# Editing a minibinder against a Terribacillus amidase

The target was a nicotinamidase-related amidase from Terribacillus.

Target sequence: MSDHKAVLFIDVFNNFDFPSGDKLLENTKKILPNWEKLRQKAKENDWPVIFVNDHYGIWQDNFKKIANYCRKEANKEIIDSMMPNEDDYFLLKPKHSAFFQTSLPSLLKELGCNHVILAGVAGNICIIFSANDAHMREFKLDVPRNCVASNTKEQNDDALRVIETTLNANIDHI

Starting binder: MKYGDVEVEVVDGPDVVIIKYRGKIAAIILYTGSLAYPVGADVELIDLGRTKIVYFDGVEVKIYRDEDKNVEISVRKLN

Computed backbone of the complex, before any changes:
């Protein structure tokens, strides 16, 4: 039985090509098995899985072009593991929040979802800003602490504390 | 509106277009051009401003919205 949950993977197609990107890459590799577990849990419970990703200047809504653009030797394990299944949804986001000027609110409404589970990177940027928008839209909110990564553990922990205490999110491990 | 196994719904003052094919979501489009789609469909959006053209699975959906927010929809099979 569906319990009206949707899983959002935010910016998992990531080239890590920015200052301190190697730190985020290292931390993302550590949580990749948890993303795989979350996808399996979504499949077992028939929860929709939705990928929301930065565009990298590639505005054609083709996830393969984004994935290929991001893919390199250092991050190929992440890119290859996180390729969407045929029934997963994909959309591009123009800014930090997955909800800002995107079809995501309408998609969630049409899917009948009132509860979102956020996973992805970075915890202190796109995740927390997406969590805030989900909270403001009155979704029930899970942000499993082992499914989110930031450049540093301190930045990640700071973001999760705000997410839990200010946004009333469940941050338990998956 | 239904066109055989294609359904097109326009909502939110017609700022959102929801397209279903055989009962499943094929595309959700904001009038500003944002597209959400299931990965397994080869969905393509051509955004001409007042006209949006969506292609998937051999189907063309054309949506025109005029200045008064009146909407005209046409659907055709490409075979």
């Amino acid at each position: 039985m569906s319990d009206h949950k949707a899983v959002l993977f935010i910016d998992v197609f990531n080239n890590f090509d920015f200052p301190s990107g190697d730190k985020l890459l290292e931390n993302t590799k550590k949580i990749l098995p948890n993303w795989e577990k979350l996808r399996q849990k979504a499949k077992e419970n028939d929860w929709p899985v939705i990928f929301v990703n930065d565009h990298y200047g590639i505005w054609q809504d083709n996830f393969k072009k984004i994935a290929n653009y991001c893919r390199k030797e250092a991050n190929k394990e992440i890119i290859d593991s996180m390729m969407p299944n045929e029934d997963d949804y994909f959309l591009l986001k123009p800014k930090h929040s997955a909800f800002f000027q995107t079809s995501l609110p309408s998609l969630l409404k049409e899917l009948g979802c009132n509860h979102v589970i956020l996973a992805g990177v970075a915890g202190n940027i796109c995740i927390i800003f997406s969590a805030n928008d989900a909270h403001m839209r009155e979704f029930k909110l899970d942000v499993p602490r082992n499914c989110v990564a930031s450049n540093t553990k301190e930045q990640n922990d700071d973001a999760l504390r705000v997410i839990e205490t200010t946004l009333n999110a469940n941050i338990d491990h998956i | 509106m239904k066109y055989g196994d294609v359904e097109v719904e326009v909502v939110d003052g017609p700022d959102v277009v929801i397209i279903k094919y055989r009962g499943k979501i094929a595309a959700i489009i904001l009038y500003t051009g944002s597209l959400a789609y299931p990965v397994g469909a080869d969905v393509e959006l051509i955004d001409l401003g007042r006209t949006k053209i969506v292609y998937f699975d051999g189907v063309e959906v054309k949506i025109y919205r005029d200045e008064d927010k009146n909407v005209e929809i046409s659907v055709r099979k490409l075979n």

Nothing here was measured; every structure and binding effect is a computational prediction.

## I to M at position 29, L to D at position 35

These substitutions were predicted to reduce affinity sharply. The binder's I29 had only grazed the target's S103, while L35 rested against the target's D61. No reliable pose emerged, though an aspartate at 35 could plausibly have repelled D61. The starting design remained the incumbent.

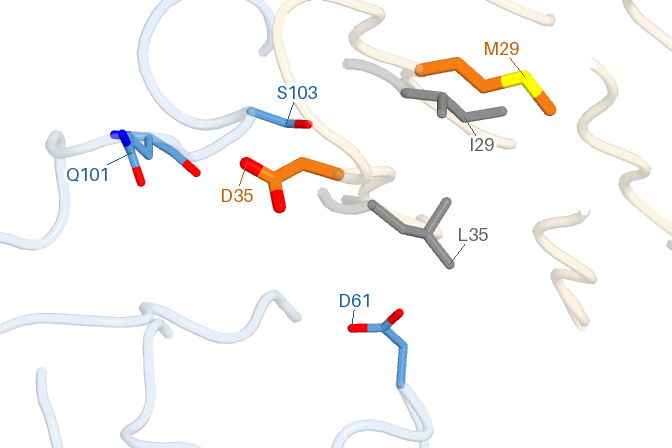
L to D at 35 and I to M at 29, overlaid on the earlier pose near D61, Q101 and S103, with old side chains gray, new ones orange and target residues blue. In every panel, a dashed line is a polar contact in that particular model; the text follows the consensus of the predictions, so the two can differ.

## I to Y at position 28, Y to L at position 37

This variant's predicted affinity sank far below the incumbent's. I28 had lain against the target's helix at S103, S106, L107 and E110, and Y37 had hydrogen-bonded to the target's backbone at D61 and F63. A leucine side chain cannot make those bonds, and tyrosine may have crowded the helix, but no dependable pose showed which mattered.

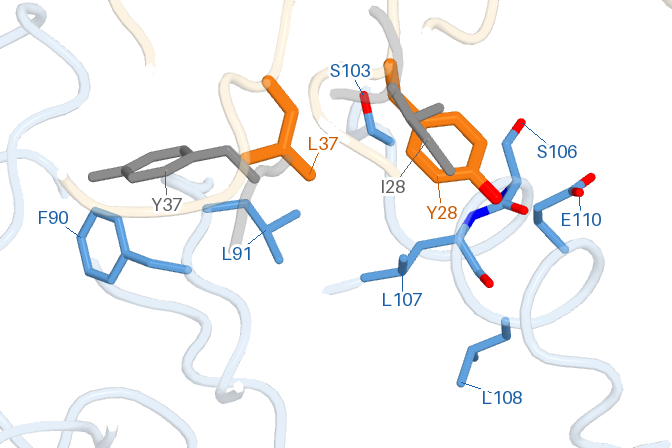
Y to L at 37 and I to Y at 28, overlaid on the earlier pose near F90, S103, L107 and E110.

## I to S at position 18, L to Y at position 35

What this pair did to modelled binding was weaken it greatly. I18 had leaned on the target's E110, and L35 on its D61. One side chain shrank while the other grew, and the binder could no longer be placed with confidence.

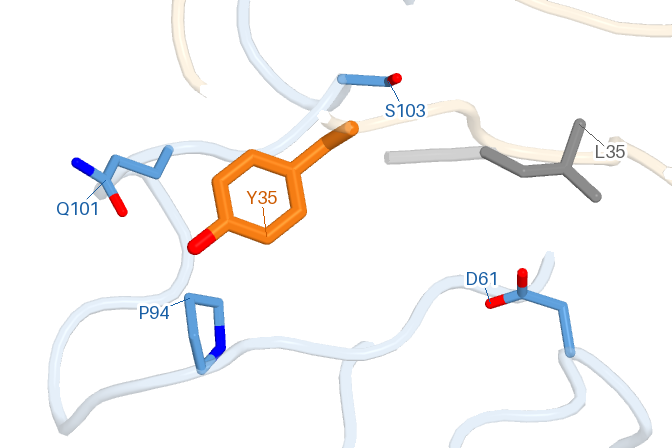
L to Y at 35, overlaid on the earlier pose near D61, P94, Q101 and S103.

## K to I at position 20, V to P at position 39

These substitutions cut predicted affinity severely and left no trustworthy pose. K20 had formed a salt bridge with the target's E110, and V39 had bonded backbone to backbone with its E86 and D88. Isoleucine has no charge and proline has no backbone NH, so either could have been responsible.

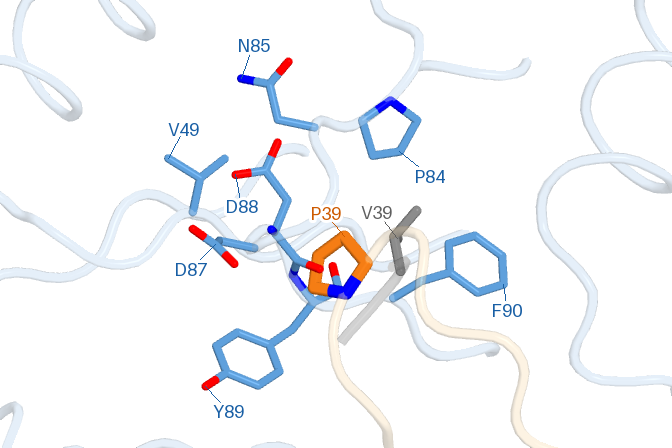
V to P at 39, overlaid on the earlier pose near P84, N85, D88 and Y89.

## V to Y at position 16, Y to F at position 37

This variant's affinity probably fell below the incumbent's. Y16 made fuller contact with the target's S106 than valine had. F37 still lay against the target's D61 and F90 and kept its backbone pairing with F90, but without a hydroxyl it lost the bonds to D61 and F63. That loss may have outweighed the added packing.

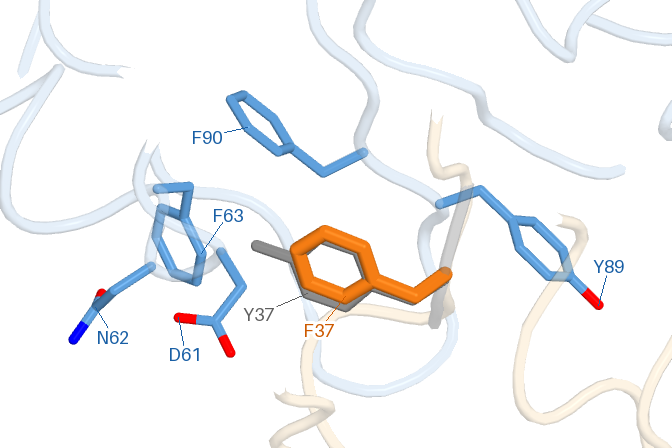
Y to F at 37, with D61, F63 and F90.

## Y to Q at position 37, V to A at position 39

These edits did essentially nothing to predicted binding, and the incumbent stayed. Q37 gave up the ring's packing and the bond to the target's F63, yet still bonded to the backbone of D61. A39 touched less of the target but kept its backbone bonds to E86 and D88. Hydrogen bonding here seemed to matter more than bulk.

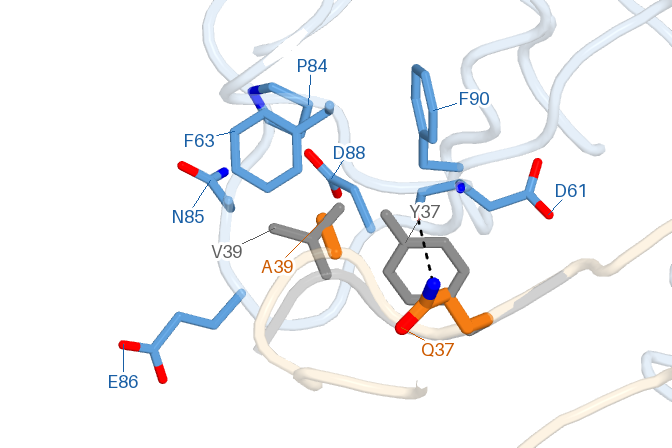
V to A at 39 and Y to Q at 37, with D61, F63, E86, D88 and F90.

## T to S at position 32, P to A at position 38

The two substitutions were predicted to lower affinity greatly, and no pose was convincing. T32, in a binder loop, had made no lasting contact, whereas P38 had sat against the target's Y89. Removing proline may have cost both that contact and the rigidity at the end of its strand.

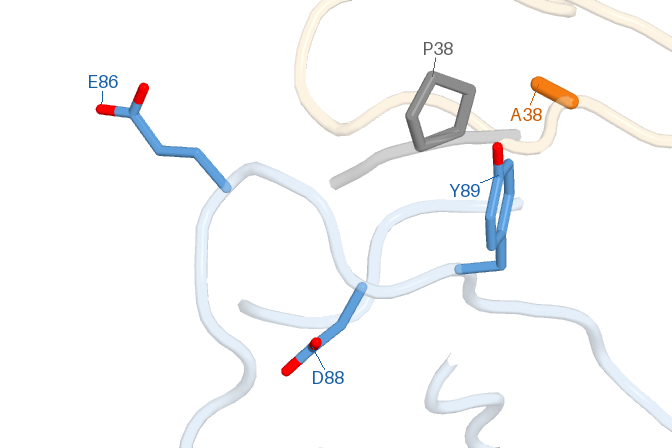
P to A at 38, overlaid on the earlier pose near E86, D88 and Y89.

## I to E at position 18, V to A at position 39

This variant's computed affinity dropped below the incumbent's. E18 replaced packing on the target's E110 with a like charge beside it, and A39 this time lost its backbone bond to E86. Because alanine had been tolerated alongside Q37, charge repulsion was the likelier culprit.

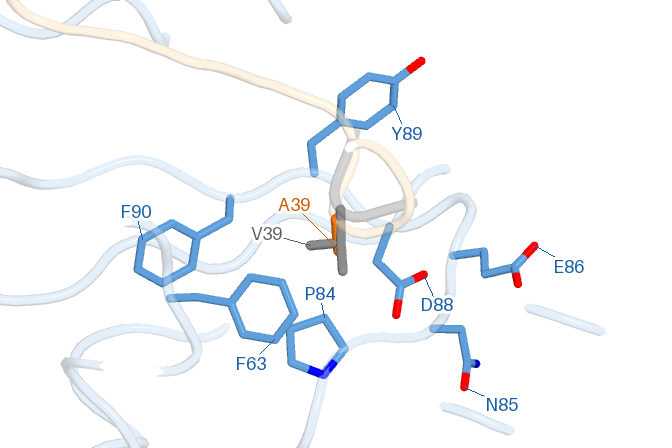
V to A at 39, with F63, P84, E86 and D88.

## S to H at position 34, Y to V at position 37

The predicted effect on binding was to reduce it. S34 had touched the target's T102 and bonded to S103 through both side chain and backbone; H34 kept only its backbone bond. V37 retained just the backbone pairing with the target's F90. Both positions had thus lost side-chain hydrogen bonds, which might explain the decline.

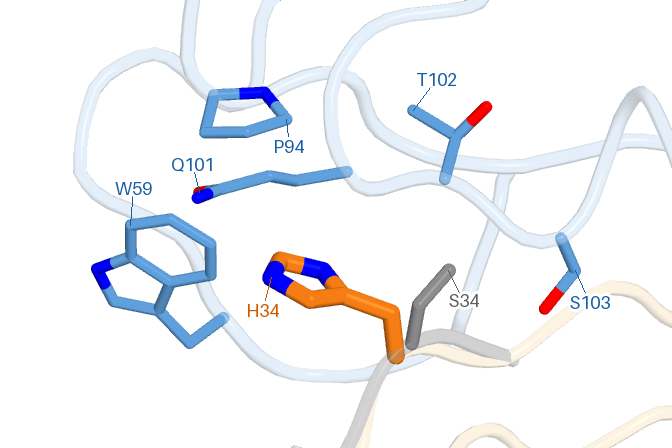
S to H at 34, with W59, Q101, T102 and S103.

## S to H at position 34, V to E at position 39

These substitutions reduced predicted affinity drastically, leaving no credible pose. V39 had nestled against the target's F63 and P84, close to the acidic E86 and D88, an unwelcoming place for glutamate. H34 had allowed a pose in the previous variant, so suspicion fell on E39.

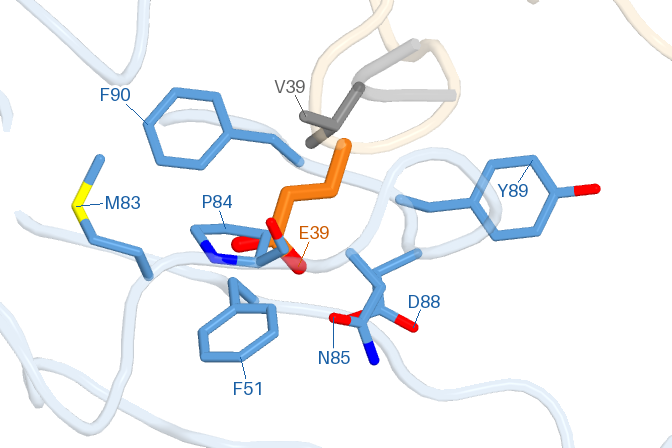
V to E at 39, overlaid on the earlier pose near P84, N85, D88 and F90.

## I to L at position 18, T to S at position 32

This variant's affinity probably rose above the incumbent's. L18 leaned on the target's E110 as isoleucine had, and S32 still made no lasting contact, so the edited residues did not explain the gain. Elsewhere, the binder's D12 gained a hydrogen bond to the target's S106 and a salt bridge to K109, while the binder's E9 no longer sat near E110. Both edits were carried forward in the new incumbent. The tolerance of S32 also pointed to A38 as the earlier problem.

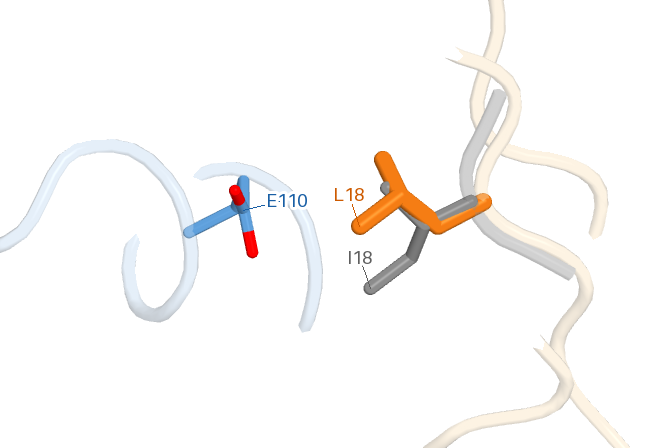
I to L at 18, with E110.

## L to N at position 30, L to F at position 35

What these edits did to modelled binding was weaken it. N30 bonded to the target's S103 but gave up leucine's packing on Q101 and T102. F35 left the target's D61 and merely brushed nearby residues. The binder's S34 found new hydrogen bonds, apparently too little compensation.

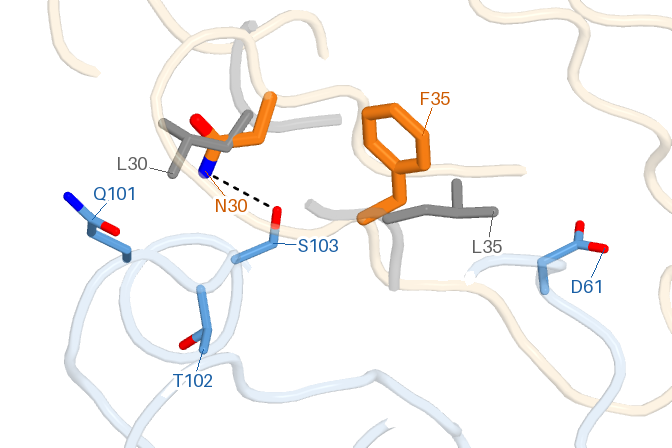
L to F at 35 and L to N at 30, with D61, Q101, T102 and S103.

## I to L at position 25, I to M at position 28

These substitutions were predicted to reduce affinity steeply. I25 had fitted against the target's Y89, E110 and L111, whereas L25 only skimmed Y89 and L107. M28 kept isoleucine's contacts and also reached E110. The visible damage was therefore at 25, where isoleucine's branching may have suited the surface better.

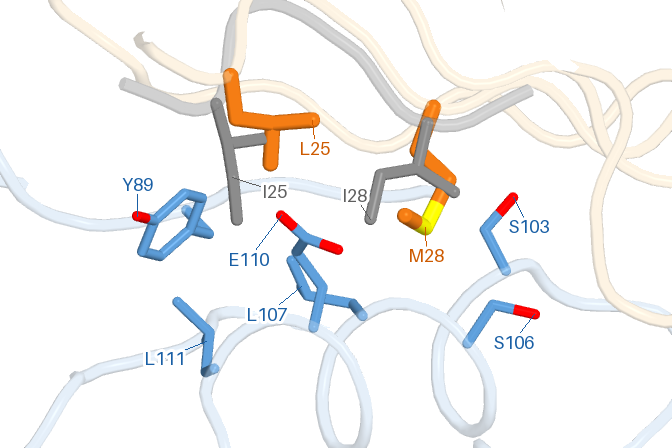
I to M at 28 and I to L at 25, with Y89, S103, L107, E110 and L111.

## D to N at position 12, I to Y at position 28

This variant's predicted affinity fell far below the incumbent's, with no reliable pose. N12 lacked the charge for the salt bridge to the target's K109. Y28 had now accompanied a lost pose in both its pairings, suggesting that a large ring fitted poorly against the target's helix.

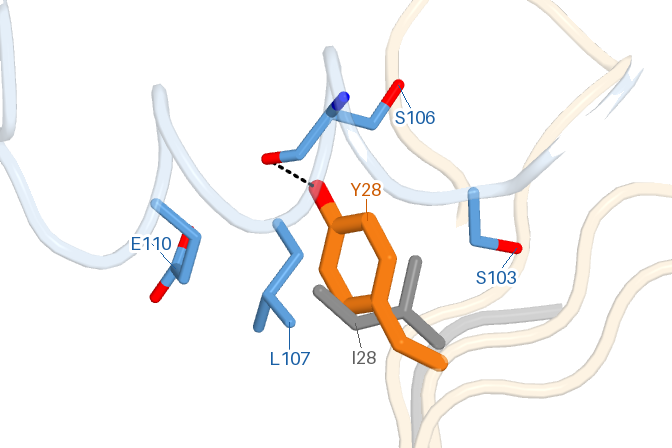
I to Y at 28, with S103, S106, L107 and E110.

## I to N at position 29, S to T at position 74

The predicted effect on binding was a large improvement, and both edits were kept. Where I29 had scarcely reached the target's S103, N29 lay against Q101 and T102 and hydrogen-bonded to the backbone of T102. Position 74 made no lasting contact before or after, so N29 was the more plausible cause, although it was never tried alone. The interface also shifted: the binder's V16 settled against S103 and S106, while its D12 lost the bonds to S106 and K109.

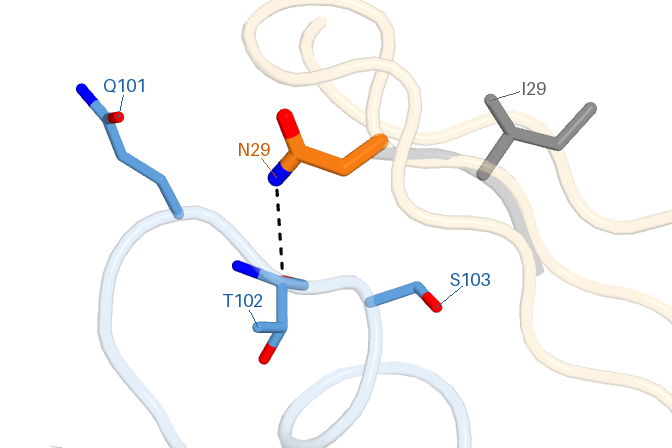
I to N at 29, with the old binder overlaid on the new pose near Q101, T102 and S103.

## The resulting design

That variant was the best overall, with a confidently modelled interface and far better predicted binding than the start. It carried I to L at 18, I to N at 29, T to S at 32 and S to T at 74.

Final binder: MKYGDVEVEVVDGPDVVLIKYRGKIAAINLYSGSLAYPVGADVELIDLGRTKIVYFDGVEVKIYRDEDKNVEITVRKLN

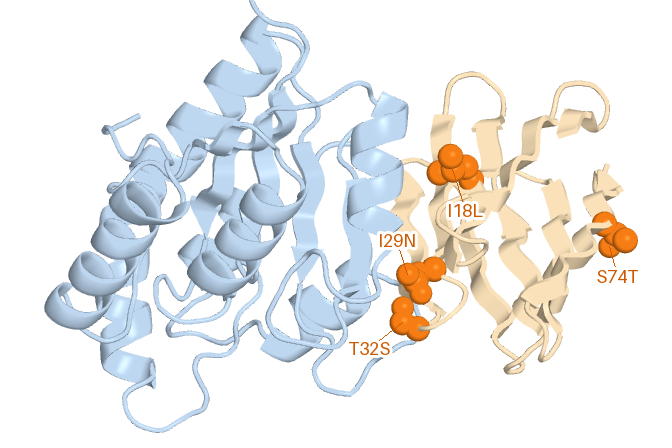
The final complex, with the target pale blue, the binder pale orange and the changed side chains as orange spheres.

## What this target wants

The predictions favored a binder whose residues 37 to 40 bonded backbone to backbone with the target's F90, D88 and E86. Position 37 suited a side chain able to hydrogen-bond to the backbone of D61, tyrosine or perhaps glutamine. Proline was favored at 38, and a small nonpolar residue at 39.

Along the target's Q101 and T102, the predictions favored small polar side chains at binder positions 29, 32 and 34. Around its E110, they favored leucine at 18, isoleucine at 25 and a positive charge at 20.

Because edits came in pairs, the warnings are inferences. The predictions disfavored acids at 18, 35 and 39, aromatic rings at 28 and 35, histidine at 34, proline at 39, and purely nonpolar side chains at 37.